Side-chain changes in a minibinder designed against a Rubrobacteraceae response regulatory domain-containing protein

Target sequence: MERMEADSKPRVLLANEPRSYRQAIASVLRSLRPELEVKEMEPGALDRELRRSVPQLVICSRATPAVRGTAPAWVELYTDHGPLSSVAIGKETSTVSEIDLADILLIVDRAMAR

Starting binder sequence (79 residues): MSEKERNREEVRRVALPKLRKVMSGDSDVTEEFIDDLAFLILYNFYGIDIRVIAKMIDDEDETYIEVKERIREYIKENQ

Predicted structure:
Amino acid sequence: MERMEADSKPRVLLANEPRSYRQAIASVLRSLRPELEVKEMEPGALDRELRRSVPQLVICSRATPAVRGTAPAWVELYTDHGPLSSVAIGKETSTVSEIDLADILLIVDRAMAR
Amino acid sequence: MSEKERNREEVRRVALPKLRKVMSGDSDVTEEFIDDLAFLILYNFYGIDIRVIAKMIDDEDETYIEVKERIREYIKENQ
Repeated sequence: MERMEADSKPRVLLANEPRSYRQAIASVLRSLRPELEVKEMEPGALDRELRRSVPQLVICSRATPAVRGTAPAWVELYTDHGPLSSVAIGKETSTVSEIDLADILLIVDRAMAR
Repeated sequence: MSEKERNREEVRRVALPKLRKVMSGDSDVTEEFIDDLAFLILYNFYGIDIRVIAKMIDDEDETYIEVKERIREYIKENQ
């Protein structure tokens, strides 16, 4: 378990669309998991941010090759605009049908527990 | 109670502090705050699936706009 007192909070990047949904996820995480550093950004900035610093989790609408190859955990919300979302934690990939905020919170908890 | 059910209940409660902030006249209410609160009202009180809410936002659905306007009217009445 990492040291939370070392100035560094575990980071979650939010780069999903639309912005209002991104904000809602951020609001839920900041309210219910205040120990996390939640950073919202536009999808176009995601790969650059990954090169600067590797987060514990990325939540996005399209998991780029950089996300898939760099992030220890990621969520691709509504893959191909369909009802399924892809979740990767470590080497395990799964799908979630009709993902909601409670699912996202569960995924965050699982990602942080690694 | 399952972990997901516990998380769902916690999420249902996220809107309450934000509503209290609006009711108390806190000066930090931004358009982003209003957007966020409207989303949570649709999710928590209207019971609308988050994918549907995202589409309502993209389409500027009348219900989404109305919820935001009610928040703005309440803010004005409490300033």

The site combined a largely helical stretch of the target, from P18 to R33, with a second stretch from E98 to D109 and the loop residues Y78 and P83. The binder's first helix lay against target V28, L32, L101, A102 and L105, with salt bridges to R33, D100 and D103. Its second helix faced target R19, Y21, Q23 and A24 and reached L101, while its third ran past P18, Y21 and Y78. All structures and binding effects described here came from computer modelling, and none was measured. Each trial changed the best design so far, initially the starting binder, and was compared with it.

In trial 1, R51E pushed predicted binding sharply downward. Binder R51, in the third helix, had rested against target Y78 and P83, whereas the variant could not be placed on the target with confidence. Glutamate shortened the side chain and reversed its charge near target E98, so both repulsion and lost packing were plausible causes. The change was dropped.

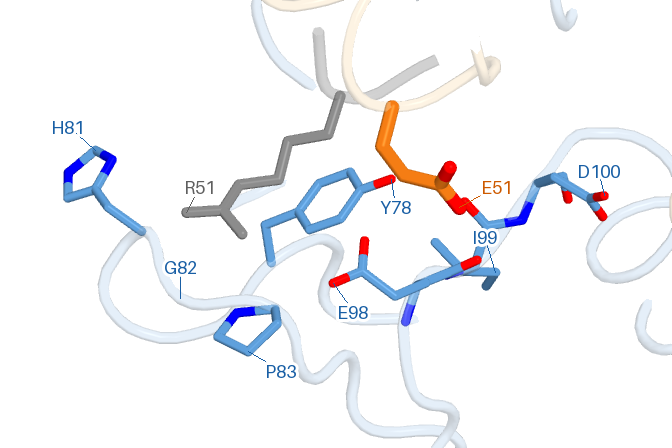
R51E laid onto the earlier design's pose near target Y78, P83 and E98, with the old side chain gray, the new one orange and target residues blue. Only one of the repeated predictions is pictured each time, with dashes for its possible hydrogen bonds; the text counts only contacts that most of the models share.

Following V14W/Y64S in trial 2, the binder was predicted to bind much more weakly. Binder V14, in the first helix, had packed against target S31 and L32, and Y64, in the fourth, had only grazed S20. No reliable pose emerged. Tryptophan may have been too bulky for the valine's place, or losing the tyrosine ring may have unsettled the binder's fold. Neither change was kept.

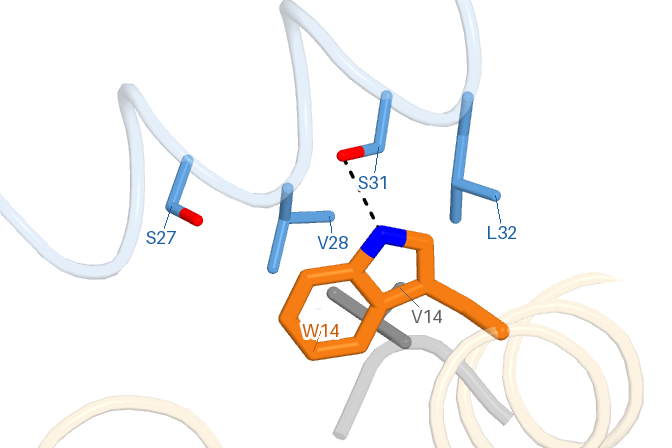
V14W beside target V28, S31 and L32.

Trial 3, L40V/A54S, came out far worse in the prediction than the best design so far. Binder L40, in the second helix, had lightly brushed target V28 and L101, and A54, in the third, had sat against P18. The variant's binding mode was uncertain. Valine is shorter than leucine and less favorable in a helix, while serine brought a hydroxyl to a nonpolar contact. Either could have contributed, and both were discarded.

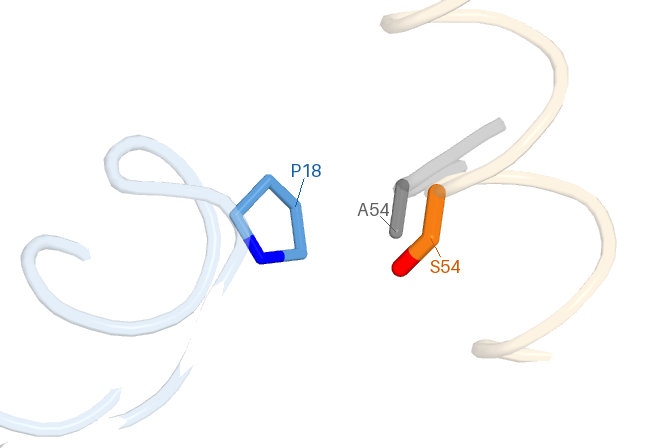
A54S beside target P18.

In trial 4, the modelled interaction with the target suffered heavily with I50K/A54V. Binder I50 had nestled among target Y21, I99, D100 and L101, one helical turn from the contact between binder A54 and target P18. No dependable complex was obtained. Placing a charge in largely hydrophobic surroundings was a plausible cost, even with target D100 nearby, but the valine's share could not be separated out. The pair was set aside.

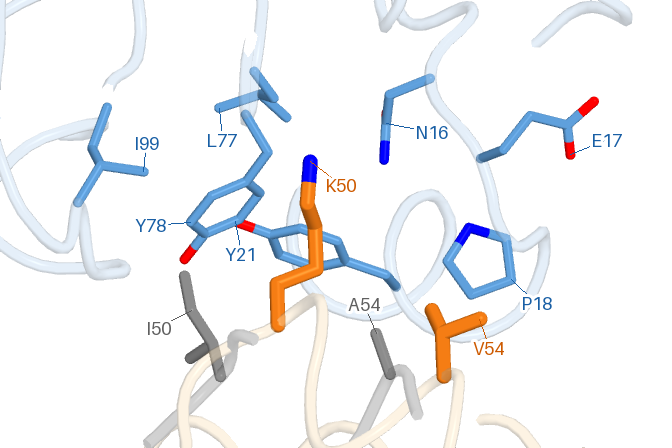
I50K/A54V laid onto the earlier design's pose near target P18, Y21, Y78 and I99.

In trial 5, N7Q/E32L made the binder a much poorer predicted partner for the target. Binder N7, in the first helix, had lain against target A102 and L105, and binder E32, in the second, against Q23. The new contacts could not be established. Glutamine may have been too long for a close approach between helices, and leucine removed a carboxylate from a polar patch near target R19. Neither was retained.

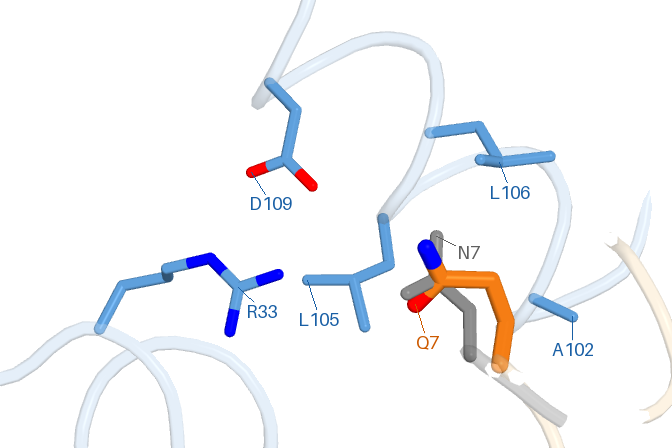
N7Q among target R33, A102, L105 and L106.

Trial 6 introduced V14K/F39Y, which drove predicted binding steeply down. Binder V14 had met target S31 and L32, and the ring of binder F39, in the second helix, had packed against Y21 and A24. The variant found no convincing pose. Both changes added polarity to packed positions, a charge at one and a hydroxyl at the other, and such groups are costly to bury without a partner. Both were dropped.

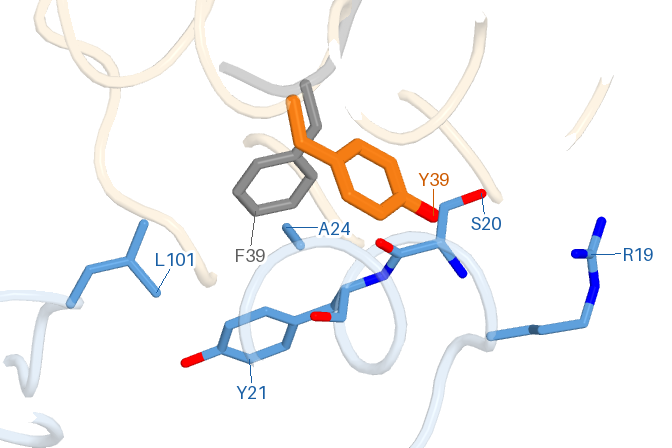
F39Y laid onto the earlier design's pose near target Y21, A24 and L101.

After D36E/F39Y in trial 7, the binder was expected to hold the target more weakly. Binder D36 had packed against target Q23, about a turn from the contacts of F39 with Y21 and A24. Again the pose was unresolved. The tyrosine shared with trial 6 came under suspicion, although the longer acid might also have fitted poorly. The starting design remained the best so far.

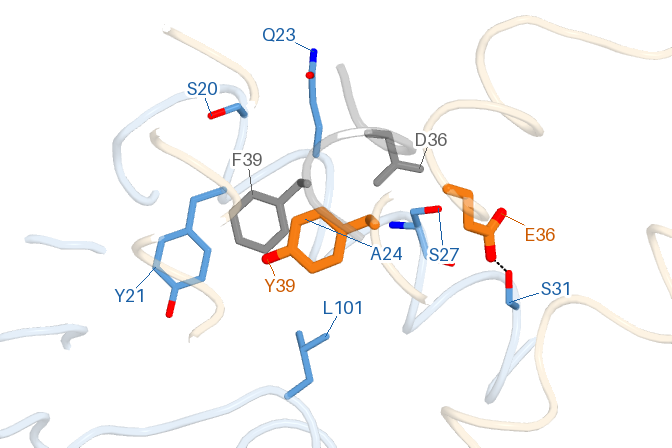
F39Y and D36E facing target Y21, Q23, A24 and S27.

In trial 8, I50Y was computed to be worse than the best design so far. No trustworthy arrangement replaced the packing of binder I50 against target Y21, I99, D100 and L101. Because this change stood alone, it suggested that the pocket accepted an aliphatic side chain more readily than a large, rigid ring with a polar tip. It was not kept.

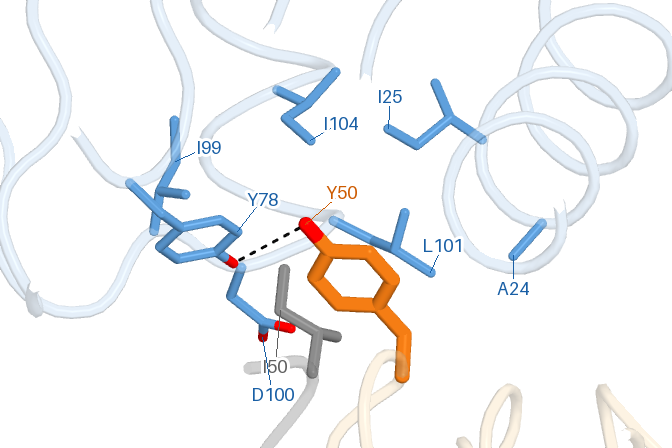
I50Y among target Y78, I99, D100 and L101.

The predicted interaction benefited from E32D/V52K in trial 9. Binder E32 had simply packed against target Q23; the shorter D32 kept that contact, added a hydrogen bond to Q23 and formed a salt bridge with R19. Binder position 52, in the third helix, had no persistent target contact as either valine or lysine. The new bonds pointed to a better-placed carboxylate, though an indirect effect of the lysine could not be excluded. Both changes were carried forward.

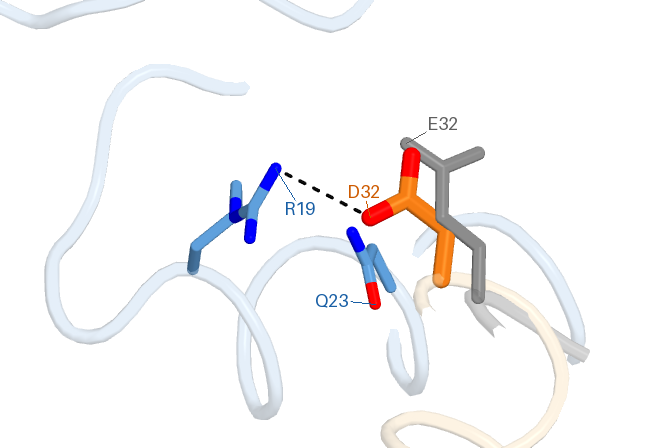
E32D beside target R19 and Q23.

In trial 10, A54L made the binder bind the target better in the model. Binder A54 had reached only target P18, whereas leucine also packed against Y21 and Y78. An unfavorable approach between binder D49 and target E98, both acidic, disappeared as well. The longer hydrophobic side chain probably filled space beside the tyrosine rings that alanine had left empty. A54L joined the best design so far.

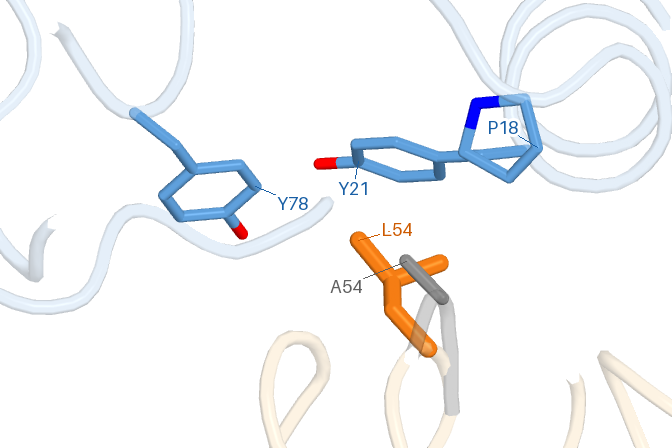
A54L among target P18, Y21 and Y78.

F39Y/I57L, in trial 11, sent predicted binding far downward. Binder F39 had still been packed against target Y21 and A24, while I57, in the third helix, had only skimmed S20. The variant could not be positioned reliably. An unsatisfied tyrosine hydroxyl was again a possible cause, but the altered branching at position 57 could also have mattered. The pair was discarded.

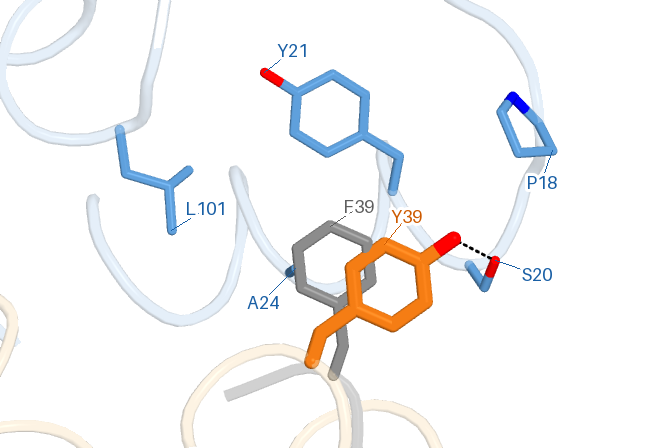
F39Y near target Y21, A24 and L101.

Following V14R/R51K in trial 12, computed binding was much weaker. In the best design so far, binder V14 packed against target V28, S31 and L32, and binder R51 lay along Y78, G82 and P83 while forming a salt bridge with E98. The variant's pose was indeterminate. Lysine preserved the charge at position 51 but lacked arginine's flat, multiply hydrogen-bonding end, and arginine at position 14 put a charge against a mostly nonpolar patch. Either might explain the loss, and neither was kept.

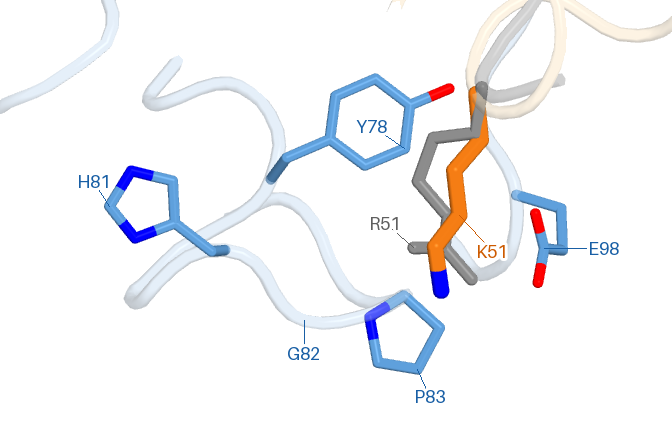
R51K near target Y78, G82, P83 and E98.

Trial 13, I50L/D58E, was predicted to be far better than the best design so far. Binder L50 retained the isoleucine's packing against target Y21, D100 and L101, gave up Y78, and gained a backbone hydrogen bond with Y21. Further along the third helix, E58 reached target P18, where D58 had made no lasting contact.

Elsewhere, binder N7 gained a hydrogen bond to the backbone of target A102, binder D36 switched its hydrogen bond from target S27 to Q23, and binder V11 and V14 lost contact with target V28. These shifts suggested that the whole binder had settled a little differently, though neither change could be credited alone. Both were carried forward.

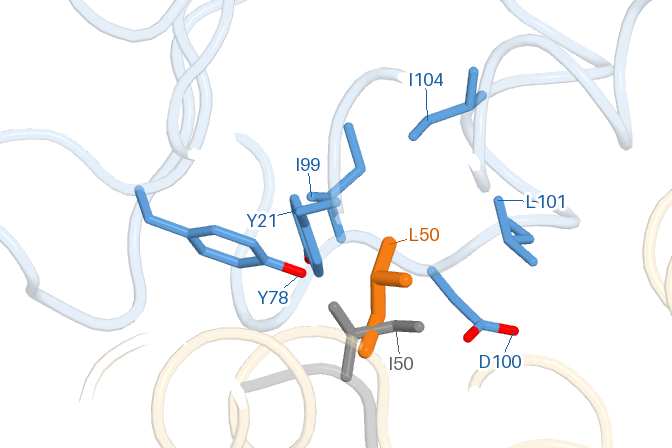
I50L among target Y21, Y78, D100 and L101.

In trial 14, the computed interaction suffered greatly with F39Y/L54Q. Binder F39 had packed against target Y21, A24 and L101, and L54 against Y21 and Y78. No credible pose was found. Both changes brought polar groups to the hydrophobic packing around target Y21, which probably suited it poorly. As with every appearance of F39Y, a second change obscured its individual effect. Both were dropped.

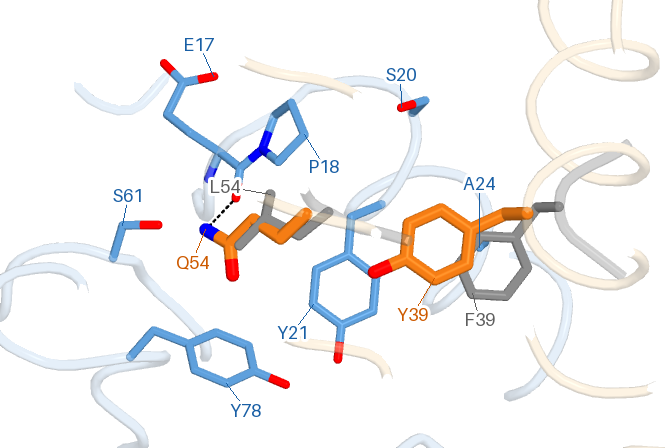
L54Q and F39Y near target P18, Y21, A24 and Y78.

In trial 15, D35L/I57L made the binder bind much less well by prediction. Binder D35, in the second helix, had only light contact with target R19, S20 and Q23, and I57 by then packed against Y21. The variant's placement was uncertain. Removing an acid near target R19 or reshaping the contact with Y21 might have mattered, but these contacts did not readily explain so large a loss. Neither change was retained.

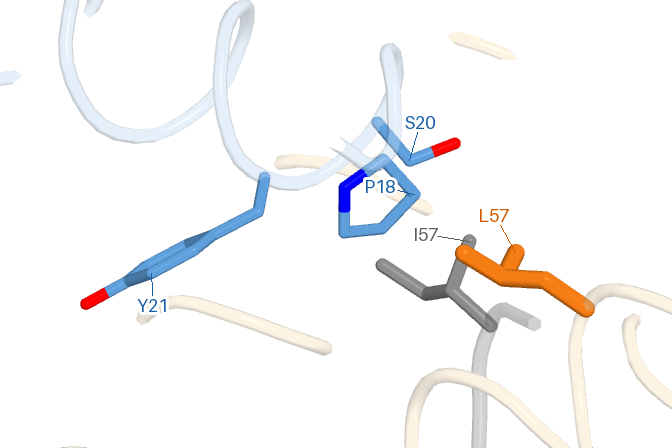
I57L near target P18, S20 and Y21.

Trial 16 tested D32E/D36F, which lowered predicted binding markedly. Binder D32 had formed a salt bridge with target R19, and both aspartates had packed against and hydrogen-bonded with Q23. No well-defined complex resulted. Glutamate reversed a change from trial 9, and phenylalanine put a bulky ring where a short hydrogen-bonding side chain had been, so together they probably disrupted this polar patch. Both aspartates stayed.

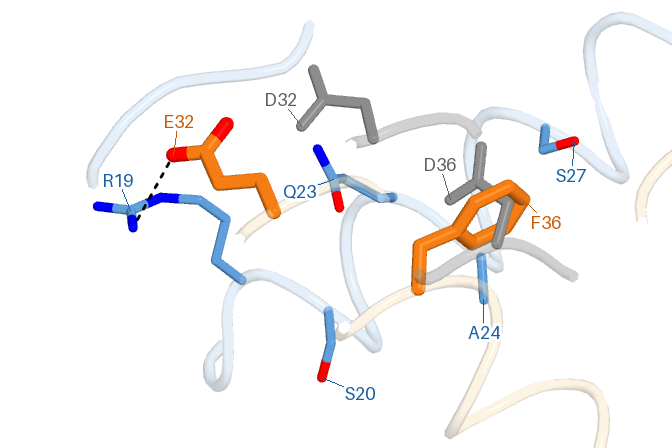
D36F and D32E facing target R19, Q23 and S27.

After R8Y/E10K in trial 17, the binder was expected to bind far more weakly. In its first helix, R8 had formed a salt bridge with target D100, and E10 had paired with R33 while packing against L32. The model gave no secure pose. Tyrosine removed one charge pairing, and lysine set a positive charge opposite target R33, so lost charge complementarity was a likely cause. The changes were discarded.

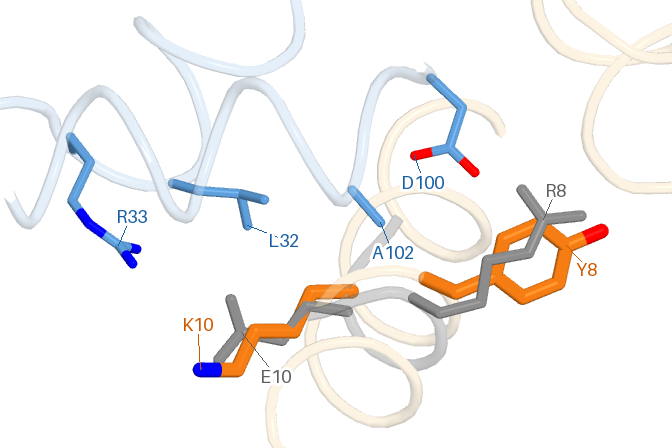
E10K and R8Y near target L32, R33 and D100.

In trial 18, R51N was modelled as far worse than the best design so far. Binder N51 kept the arginine's backbone hydrogen bond and packing with target Y78, but lost the contacts with G82 and P83 and the salt bridge with E98. Binder V11 regained contact with target V28, evidently without compensating. The short, neutral side chain apparently could not span the loop and reach the acid, and R51 was retained.

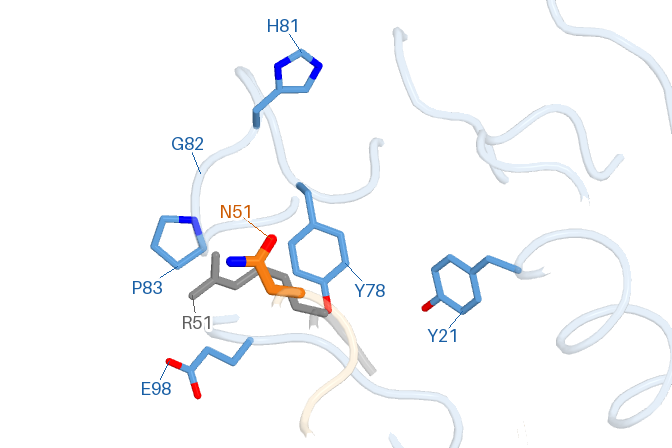
R51N near target Y78, G82, P83 and E98.

The best design overall was that of trial 13, which differed from the start by E32D/I50L/V52K/A54L/D58E. It had a confidently modelled interface and was predicted to bind far better than the starting binder.

Final binder sequence: MSEKERNREEVRRVALPKLRKVMSGDSDVTEDFIDDLAFLILYNFYGIDLRKILKMIEDEDETYIEVKERIREYIKENQ

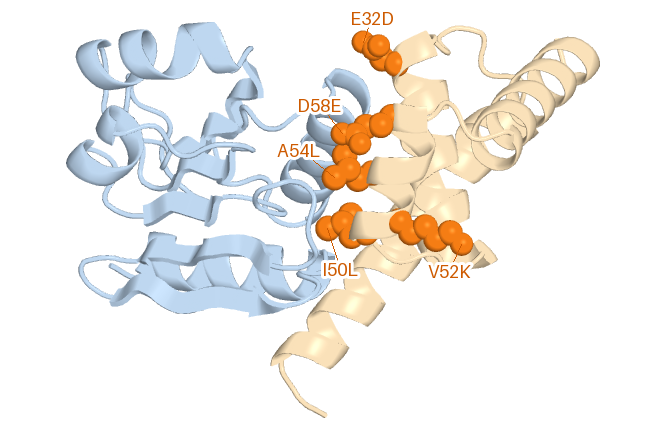
The final complex, with the target pale blue, the binder pale orange and the side chains that differ from the start shown as orange spheres.

The predictions favored hydrophobic packing around target Y21, Y78 and L101, supplied by binder F39, L50, L54 and I57. Leucine at binder position 54 improved on alanine by itself, and leucine at 50 did well alongside E58, which reached target P18. Binder position 51 favored arginine, long enough to lie along target Y78, G82 and P83 and pair with E98; glutamate and asparagine each fared much worse alone.

Around this core, the predictions favored short acids at binder positions 32 and 36, facing target R19 and Q23. In the first helix they favored keeping a compact N7 against target A102, V14 against L32, and R8 and E10 opposite D100 and R33. They argued against tyrosine at binder position 50 and, less directly because these changes came in pairs, against tyrosine at 39, leucine at 57, lysine at 50, polar residues at 54, and bulky or charged residues at 14.